The target is a glutaredoxin-like protein from Oryzias, possibly a single domain of it: MFVCGTLCRSSALQLFRVFSTKTLPTLTLFTKDPCSLCDEAKEVLEQFNHRFVLQQVDITLPENRLWWDRYRWDIPVFHLNGQFVMKHRVDVALLDKLLQDIELQQF

The starting binder is a nanobody of 116 residues, numbered sequentially rather than by an antibody scheme: EVQLVESGGGLVQPGRSLTLSCAASGFTSSISHMGWYRQAPGKQRELVAAIGYYRTKYADSVKGRFTISRDNAKNSIYLQMNSLRPEDTALYYCAAGVYDSPPAYWGQGTQVTVSS

The site centres on a target helix bearing Asp96, Lys97, Gln100, Asp101, Glu103 and Leu104, followed by the terminal Phe107. The binder surrounds that phenylalanine with His33, Tyr37, Leu47, Ala50 and Pro103. Its CDR2 loop lies along the helix, while CDR3 reaches target Ser20 and Arg51. All structures here are modelled, and every effect on binding is computed from them rather than measured.

Each round mutates the parent, meaning the best design so far.

## Round 1: Ile51Leu and Tyr99Phe

Scoring Ile51Leu with Tyr99Phe suggests much poorer binding. In the parent, Ile51 grazes target Leu104, and Tyr99 rests against target Arg51 and Glu103. Phenylalanine lacks a hydroxyl that may suit those charged neighbours, but the variant has no reliable pose, and neither mutation can be blamed alone.

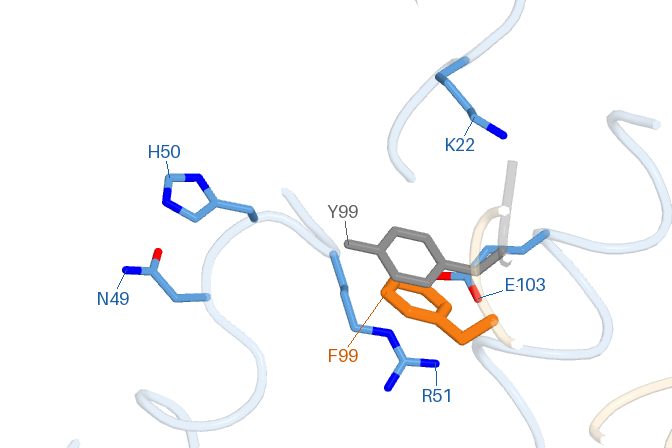
Tyr99Phe near target Arg51 and Glu103, with the old side chain gray, the new one orange and target residues blue. Each close-up shows one of several predicted models, with close polar atoms joined by dashes; a bond that most other predictions lack is treated as absent in the text.

## Round 2: Ser101Leu and Pro102Glu

Together, Ser101Leu and Pro102Glu are predicted to hurt binding. The parent's Ser101 hydrogen-bonds with target Ser20 and Gln106, while its Pro102 leans on that serine. The variant cannot be placed confidently, though losing a small polar residue and a rigid proline could unsettle the loop.

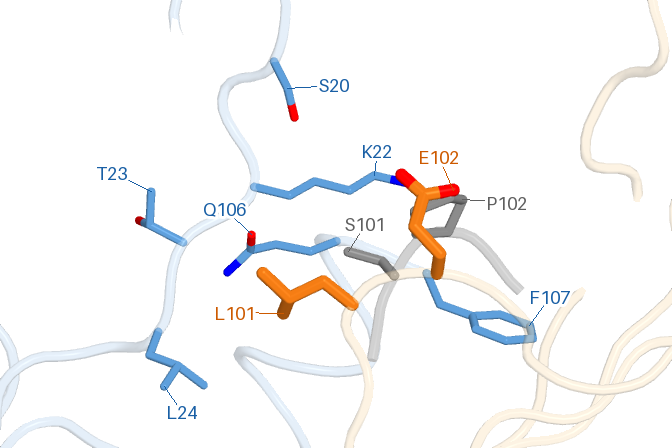
Ser101Leu and Pro102Glu near target Ser20, Lys22 and Gln106.

## Round 3: Gly35Asp and Ile51Phe

With Gly35Asp and Ile51Phe, the nanobody is expected to bind far worse. The original residues only brush target Phe107 and Leu104, respectively. No dependable pose emerges. Both positions usually have little spare room in a nanobody, so added charge or bulk may disturb the binder itself.

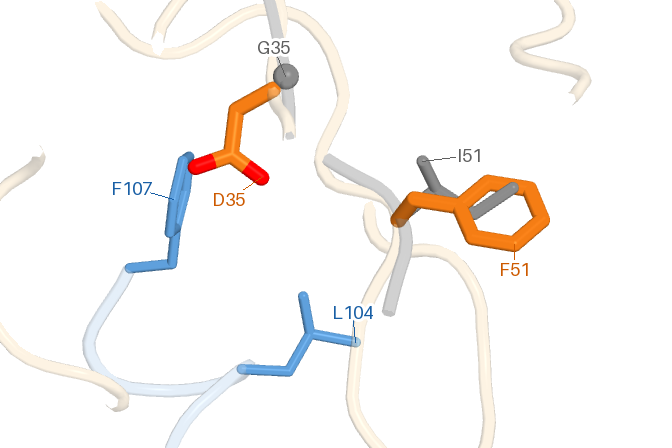
Gly35Asp and Ile51Phe laid onto the parent's pose, with target Leu104 and Phe107.

## Round 4: Ala104Val

Modelling Ala104Val points to much weaker binding. Binder Ala104 has no consistent contact with the target, and the variant's placement is uncertain, so contacts do not explain the loss. A branched side chain might alter the shape of CDR3.

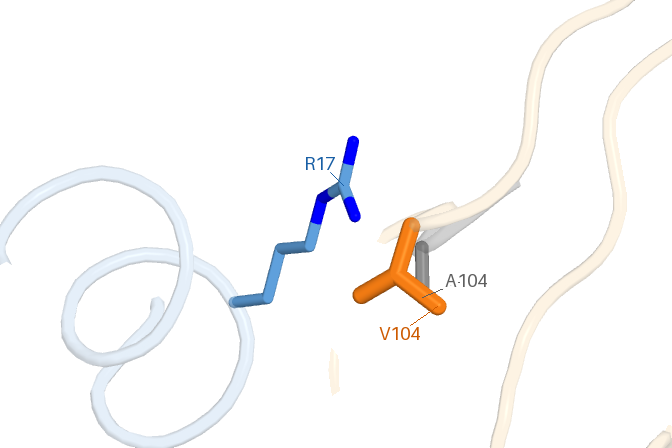
Ala104Val laid onto the parent's pose, with target Arg17.

## Round 5: Tyr99Trp

The Tyr99Trp change hurts predicted binding. Tryptophan keeps an aromatic face to offer target Arg51 and Glu103, but it is larger and lacks the hydroxyl. Its contacts cannot be read with confidence, yet aromatic character alone seems insufficient here.

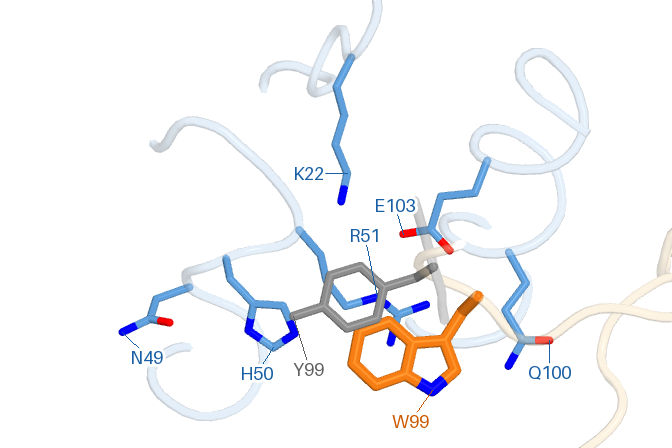
Tyr99Trp near target Arg51, Gln100 and Glu103.

## Round 6: Ala50Tyr and Ser101Lys

Ala50Tyr and Ser101Lys make the nanobody bind far worse in the prediction. Binder Ala50 sits against target Phe107, where tyrosine may not fit. Lysine puts a long, charged chain where serine met target Ser20 and Gln106. Either could be responsible, and there is no trustworthy pose to consult.

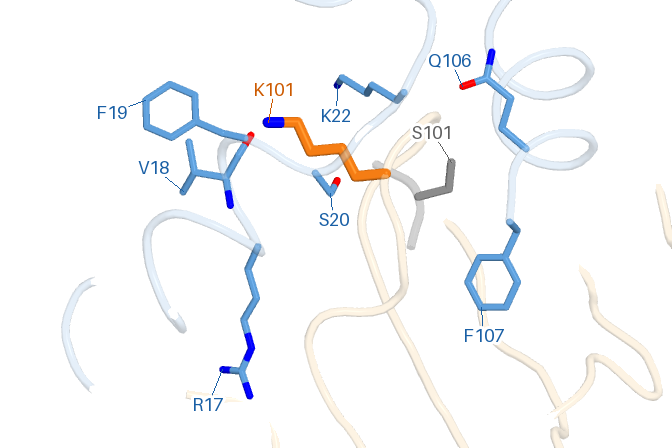
Ser101Lys laid onto the parent's pose, with target Ser20, Lys22 and Gln106.

## Round 7: Tyr99Arg and Ala104Val

Scoring Tyr99Arg with Ala104Val suggests poorer binding. The drop is milder than with Ala104Val alone, so arginine may compensate in part. In tyrosine's place it could attract target Glu103 while repelling target Arg51, but the pose is too uncertain to say.

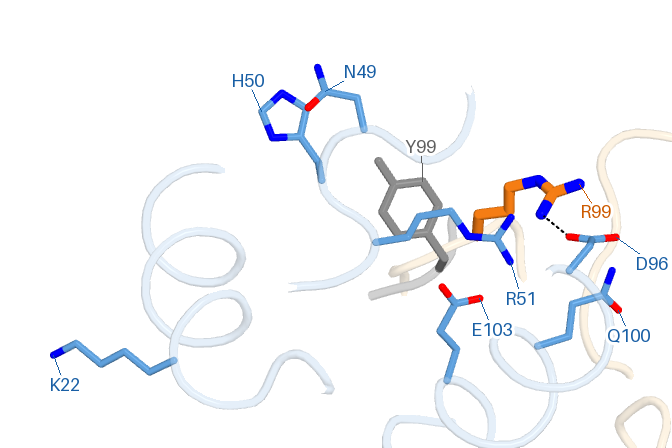
Tyr99Arg near target Arg51, Gln100 and Glu103.

## Round 8: Gly35Phe and Tyr99Asp

The Gly35Phe and Tyr99Asp pair is predicted to hurt binding badly. Phenylalanine may crowd the space beside target Phe107, and aspartate trades a packing ring for a negative charge near target Glu103. The model settles on no clear arrangement. The starting design remains the parent.

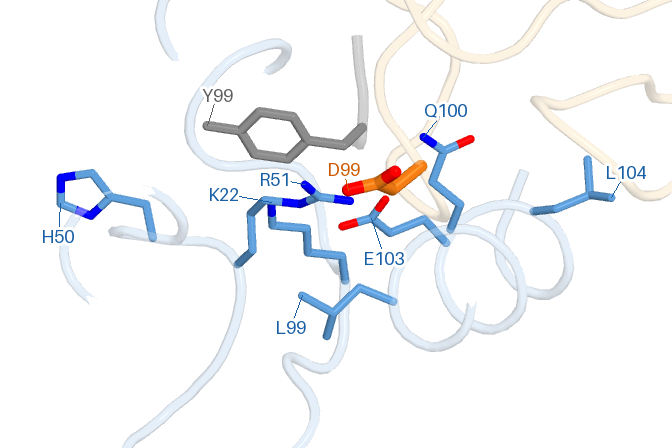
Tyr99Asp laid onto the parent's pose, with target Arg51 and Glu103.

## Round 9: Tyr53Ile and Pro103Gly

With Tyr53Ile and Pro103Gly, the nanobody is expected to bind better, and this variant becomes the parent. The pose shifts. Binder Ile53 still lies against target Gln100 and now hydrogen-bonds to it through its backbone, as does binder Ser32. Binder Gly103 gives up proline's contact with target Phe107 and only skims target Val18.

Elsewhere, binder Trp106 meets target Arg17, while binder Pro102 leaves target Ser20. A smaller side chain and a more flexible CDR3 may let the binder settle against the helix, though the two effects cannot be separated.

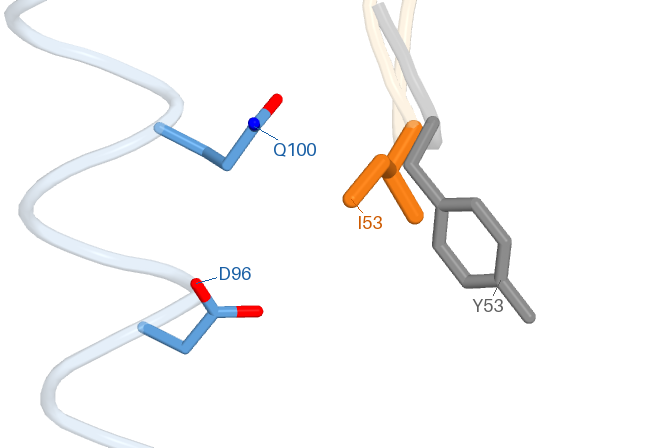
Tyr53Ile near target Asp96 and Gln100, with the old binder laid onto the new pose.

## Round 10: Ile53Val and Gly97Ile

Modelling Ile53Val with Gly97Ile suggests better binding, and both are carried forward. Binder Val53 keeps the packing and backbone hydrogen bond with target Gln100. Binder Ile97 presses on target Phe107, which glycine hardly reached, although binder Trp106 loses target Arg17. Extra nonpolar cover for the ring is a plausible benefit, but valine may also contribute.

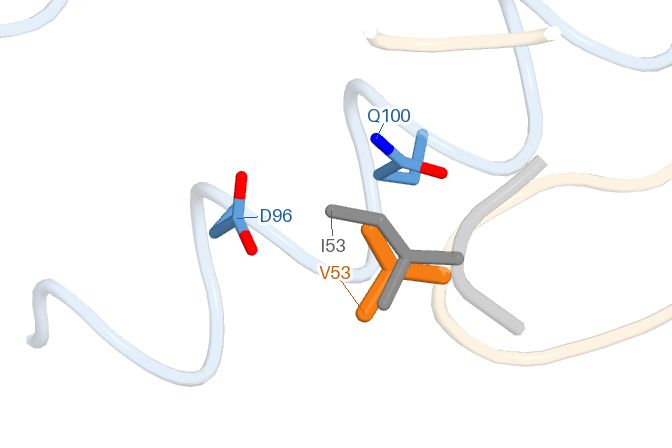
Ile53Val near target Asp96 and Gln100.

## Round 11: Ala50Val and Ile51Glu

Combining Ala50Val and Ile51Glu sharply reduces predicted binding. Valine adds bulk where alanine meets target Phe107. Glutamate replaces an isoleucine that scarcely reaches target Leu104 and probably faces the binder's core, where charge is costly. Without a reliable pose, both explanations are tentative.

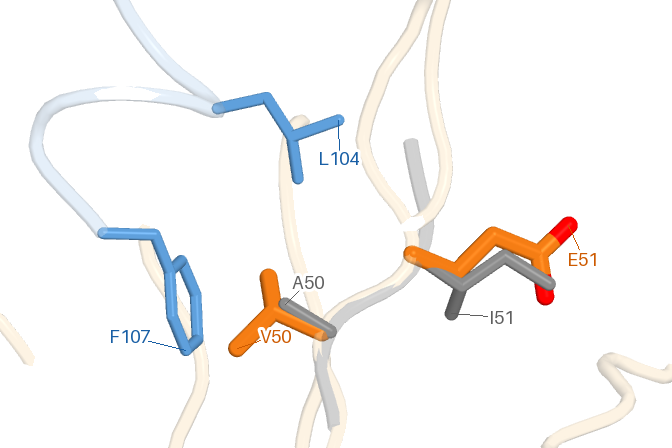
Ala50Val and Ile51Glu laid onto the parent's pose, with target Leu104 and Phe107.

## Round 12: Ile97Ala

Ile97Ala makes the nanobody bind better in the model, so it joins the parent. Alanine still contacts target Phe107, and binder Trp106 regains target Arg17. A methyl group appears sufficient to meet the ring, perhaps leaving neighbouring residues more room than isoleucine does.

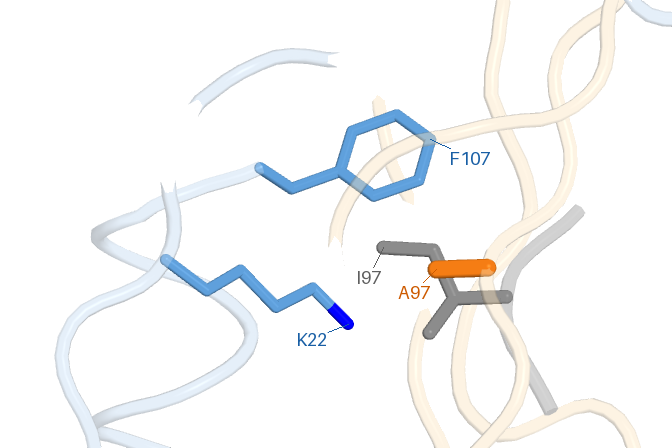
Ile97Ala near target Lys22 and Phe107.

## Round 13: Ala97Val

Scoring Ala97Val suggests much poorer binding, so alanine stays. Valine touches target Phe19 as well as Phe107. However, binder Ser32 loses its hydrogen bond to target Gln100, binder His33 its bond to the backbone of target Leu104, and binder Arg55 its packing on target Asp101. Like isoleucine, valine is branched and fares worse than alanine, suggesting that bulk here compromises the fit elsewhere.

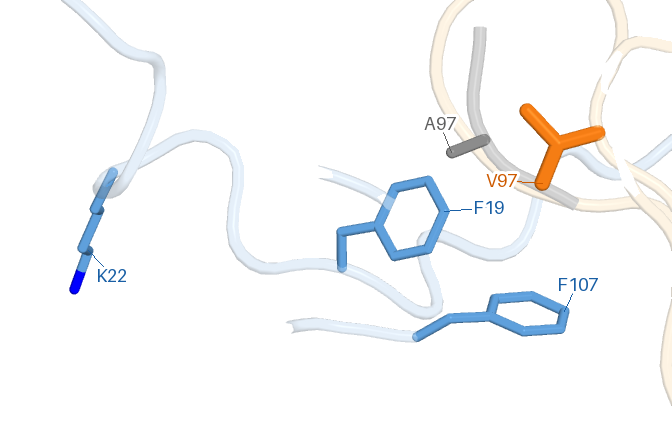
Ala97Val near target Phe19, Lys22 and Phe107.

## Round 14: Val53Asp and Pro102Trp

Together, Val53Asp and Pro102Trp are predicted to hurt binding. Binder Asp53 adds a hydrogen bond to target Gln100 but brings its negative charge close to target Asp96. Binder Trp102 exchanges proline's contact with target Lys22 for packing on target Arg17 and Leu24, plus a backbone hydrogen bond to that arginine.

Meanwhile, binder Ser32 and His33 lose hydrogen bonds to target Gln100, and His33 also loses its bond to target Leu104. These losses and the repulsion may outweigh the gains.

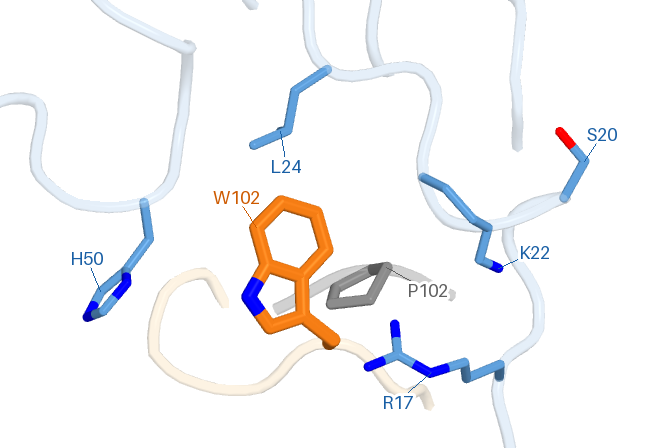
Pro102Trp near target Arg17, Lys22 and Leu24.

## Round 15: Ala50Thr and Tyr99Asn

With Ala50Thr and Tyr99Asn, the nanobody is expected to bind far worse. This parent's Tyr99 lies against target Arg51 and hydrogen-bonds to target Gln100, and asparagine is probably too short to do both. Threonine adds a polar branch beside target Phe107. The variant's own contacts remain unresolved.

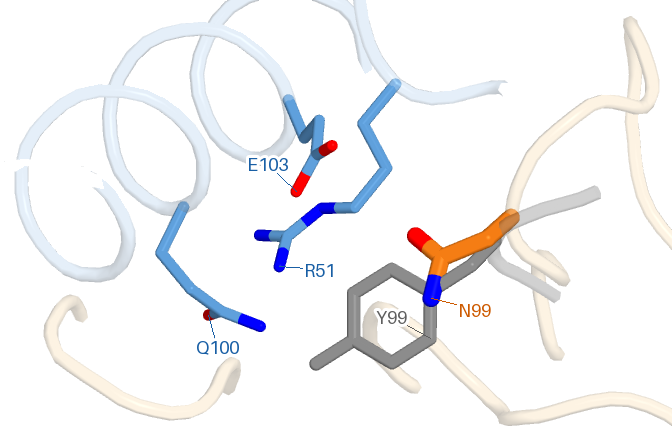
Tyr99Asn laid onto the parent's pose, with target Arg51, Gln100 and Glu103.

## Round 16: Tyr105Leu

Modelling Tyr105Leu points to weaker binding. Binder Tyr105 rests on target Phe16, whereas leucine finds no lasting partner. The pose moves, and binder Ser32 and His33 lose their hydrogen bonds to target Gln100 and Leu104, respectively. The aromatic contact may help hold the whole binder in position.

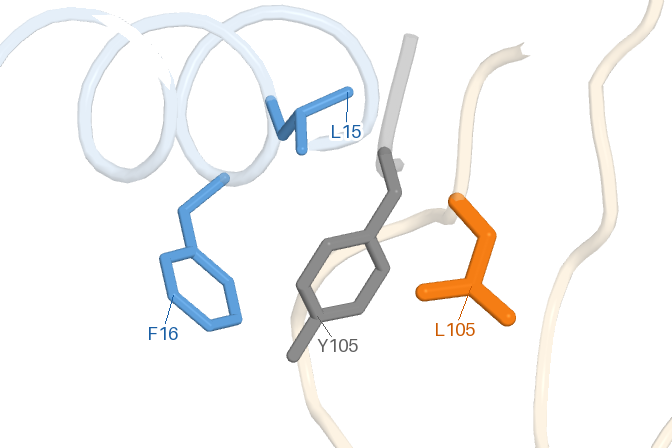
Tyr105Leu near target Leu15 and Phe16.

## Round 17: Ser32Gly and Tyr99Asp

The Ser32Gly and Tyr99Asp pair greatly weakens predicted binding, and no convincing pose results. Binder Ser32 bonds to target Gln100 through its backbone, which glycine retains but may loosen. Aspartate again removes the ring beside target Arg51, though, as in round 8, its effect is not isolated.

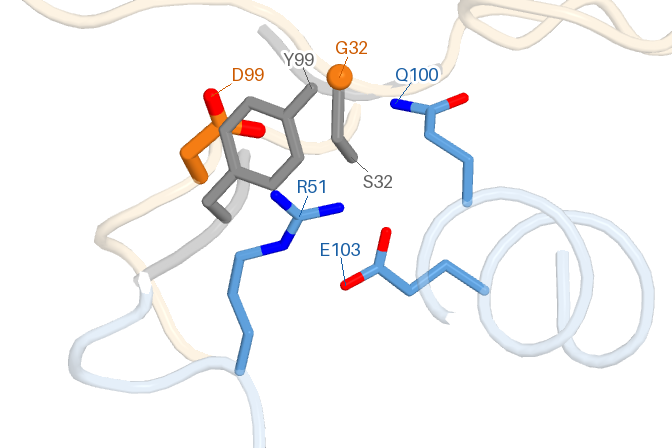
Ser32Gly and Tyr99Asp laid onto the parent's pose, with target Arg51, Gln100 and Glu103.

## Round 18: Ile51Trp and Gly103Tyr

Ile51Trp and Gly103Tyr make the nanobody bind worse in the prediction. Despite its size, tryptophan only grazes target Leu104, as isoleucine does. Tyrosine makes fuller contact with target Phe19 than glycine, but binder Tyr105 leaves target Phe16, and binder His33 loses its bond to target Leu104. Added bulk may again displace useful contacts.

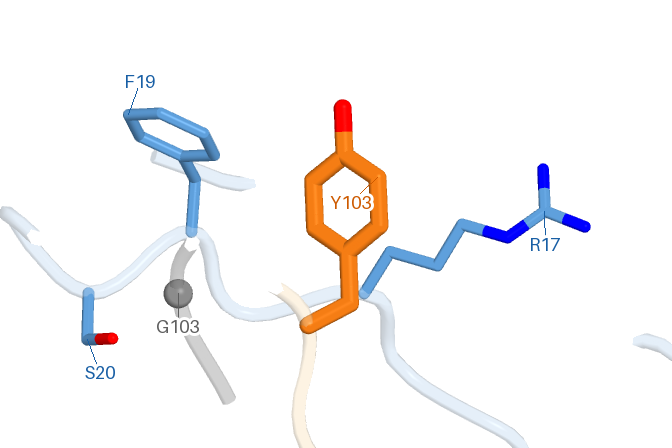
Gly103Tyr near target Arg17, Phe19 and Ser20.

## Round 19: Ser32Arg and His33Tyr

Scoring Ser32Arg with His33Tyr suggests much poorer binding. Binder Arg32 forms a salt bridge with target Glu103, but it approaches the like-charged target Arg51 and gives up the backbone bond to target Gln100. Binder Tyr33 keeps much of histidine's packing without its hydrogen bonds to target Gln100 and Leu104.

In the shifted pose, binder Pro102 gains target His50, while binder Arg55, Lys57 and Ala97 lose their packing on target Asp101, Leu104 and Phe107, respectively. The salt bridge apparently cannot repay so much disruption.

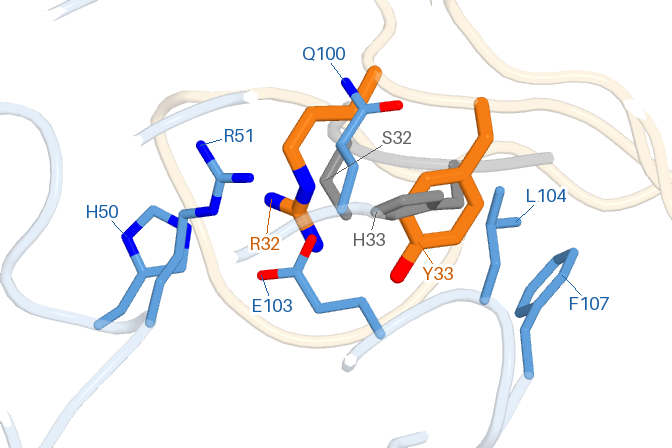
Ser32Arg and His33Tyr near target Arg51, Gln100, Glu103 and Leu104.

## The best design and what the target favors

The best design overall is the parent established in round 12: EVQLVESGGGLVQPGRSLTLSCAASGFTSSISHMGWYRQAPGKQRELVAAIGVYRTKYADSVKGRFTISRDNAKNSIYLQMNSLRPEDTALYYCAAAVYDSPGAYWGQGTQVTVSS

It differs from the start by Tyr53Val, Gly97Ala and Pro103Gly. It is predicted to bind far better, with moderate confidence in the modelled interface.

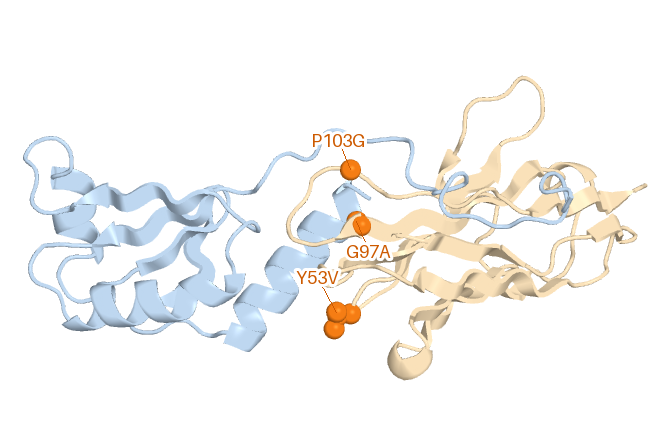
The final complex, with the target pale blue, the binder pale orange and side chains that differ from the start as orange spheres.

The predictions favor a binder that encloses target Phe107 and hydrogen-bonds to the helix around target Gln100. Binder Tyr37 and Leu47 line the pocket for the ring together with the small Ala50, Ala95 and Ala97, and alanine outperforms both branched alternatives at position 97. Binder His33 links pocket and helix by combining packing with hydrogen bonds.

Along the helix, the favored binder offers target Gln100 the backbones of its compact Ser32 and Val53. Its Tyr54 hydrogen-bonds to target Asp96, its Arg55 forms a salt bridge with target Asp101, and its Lys57 bonds to the target's terminal backbone. In CDR3, tyrosine is favored at position 99, against target Arg51, and at 105, against target Phe16.

The predictions argue against valine at binder position 104. Less directly, since the mutations come in pairs, they discourage enlarging binder positions 35 and 50, replacing its Ile51 or Ser101, and placing like charges beside target Asp96 or Arg51. Above all, they disfavor new contacts gained at the cost of existing hydrogen bonds to target Gln100 and Leu104.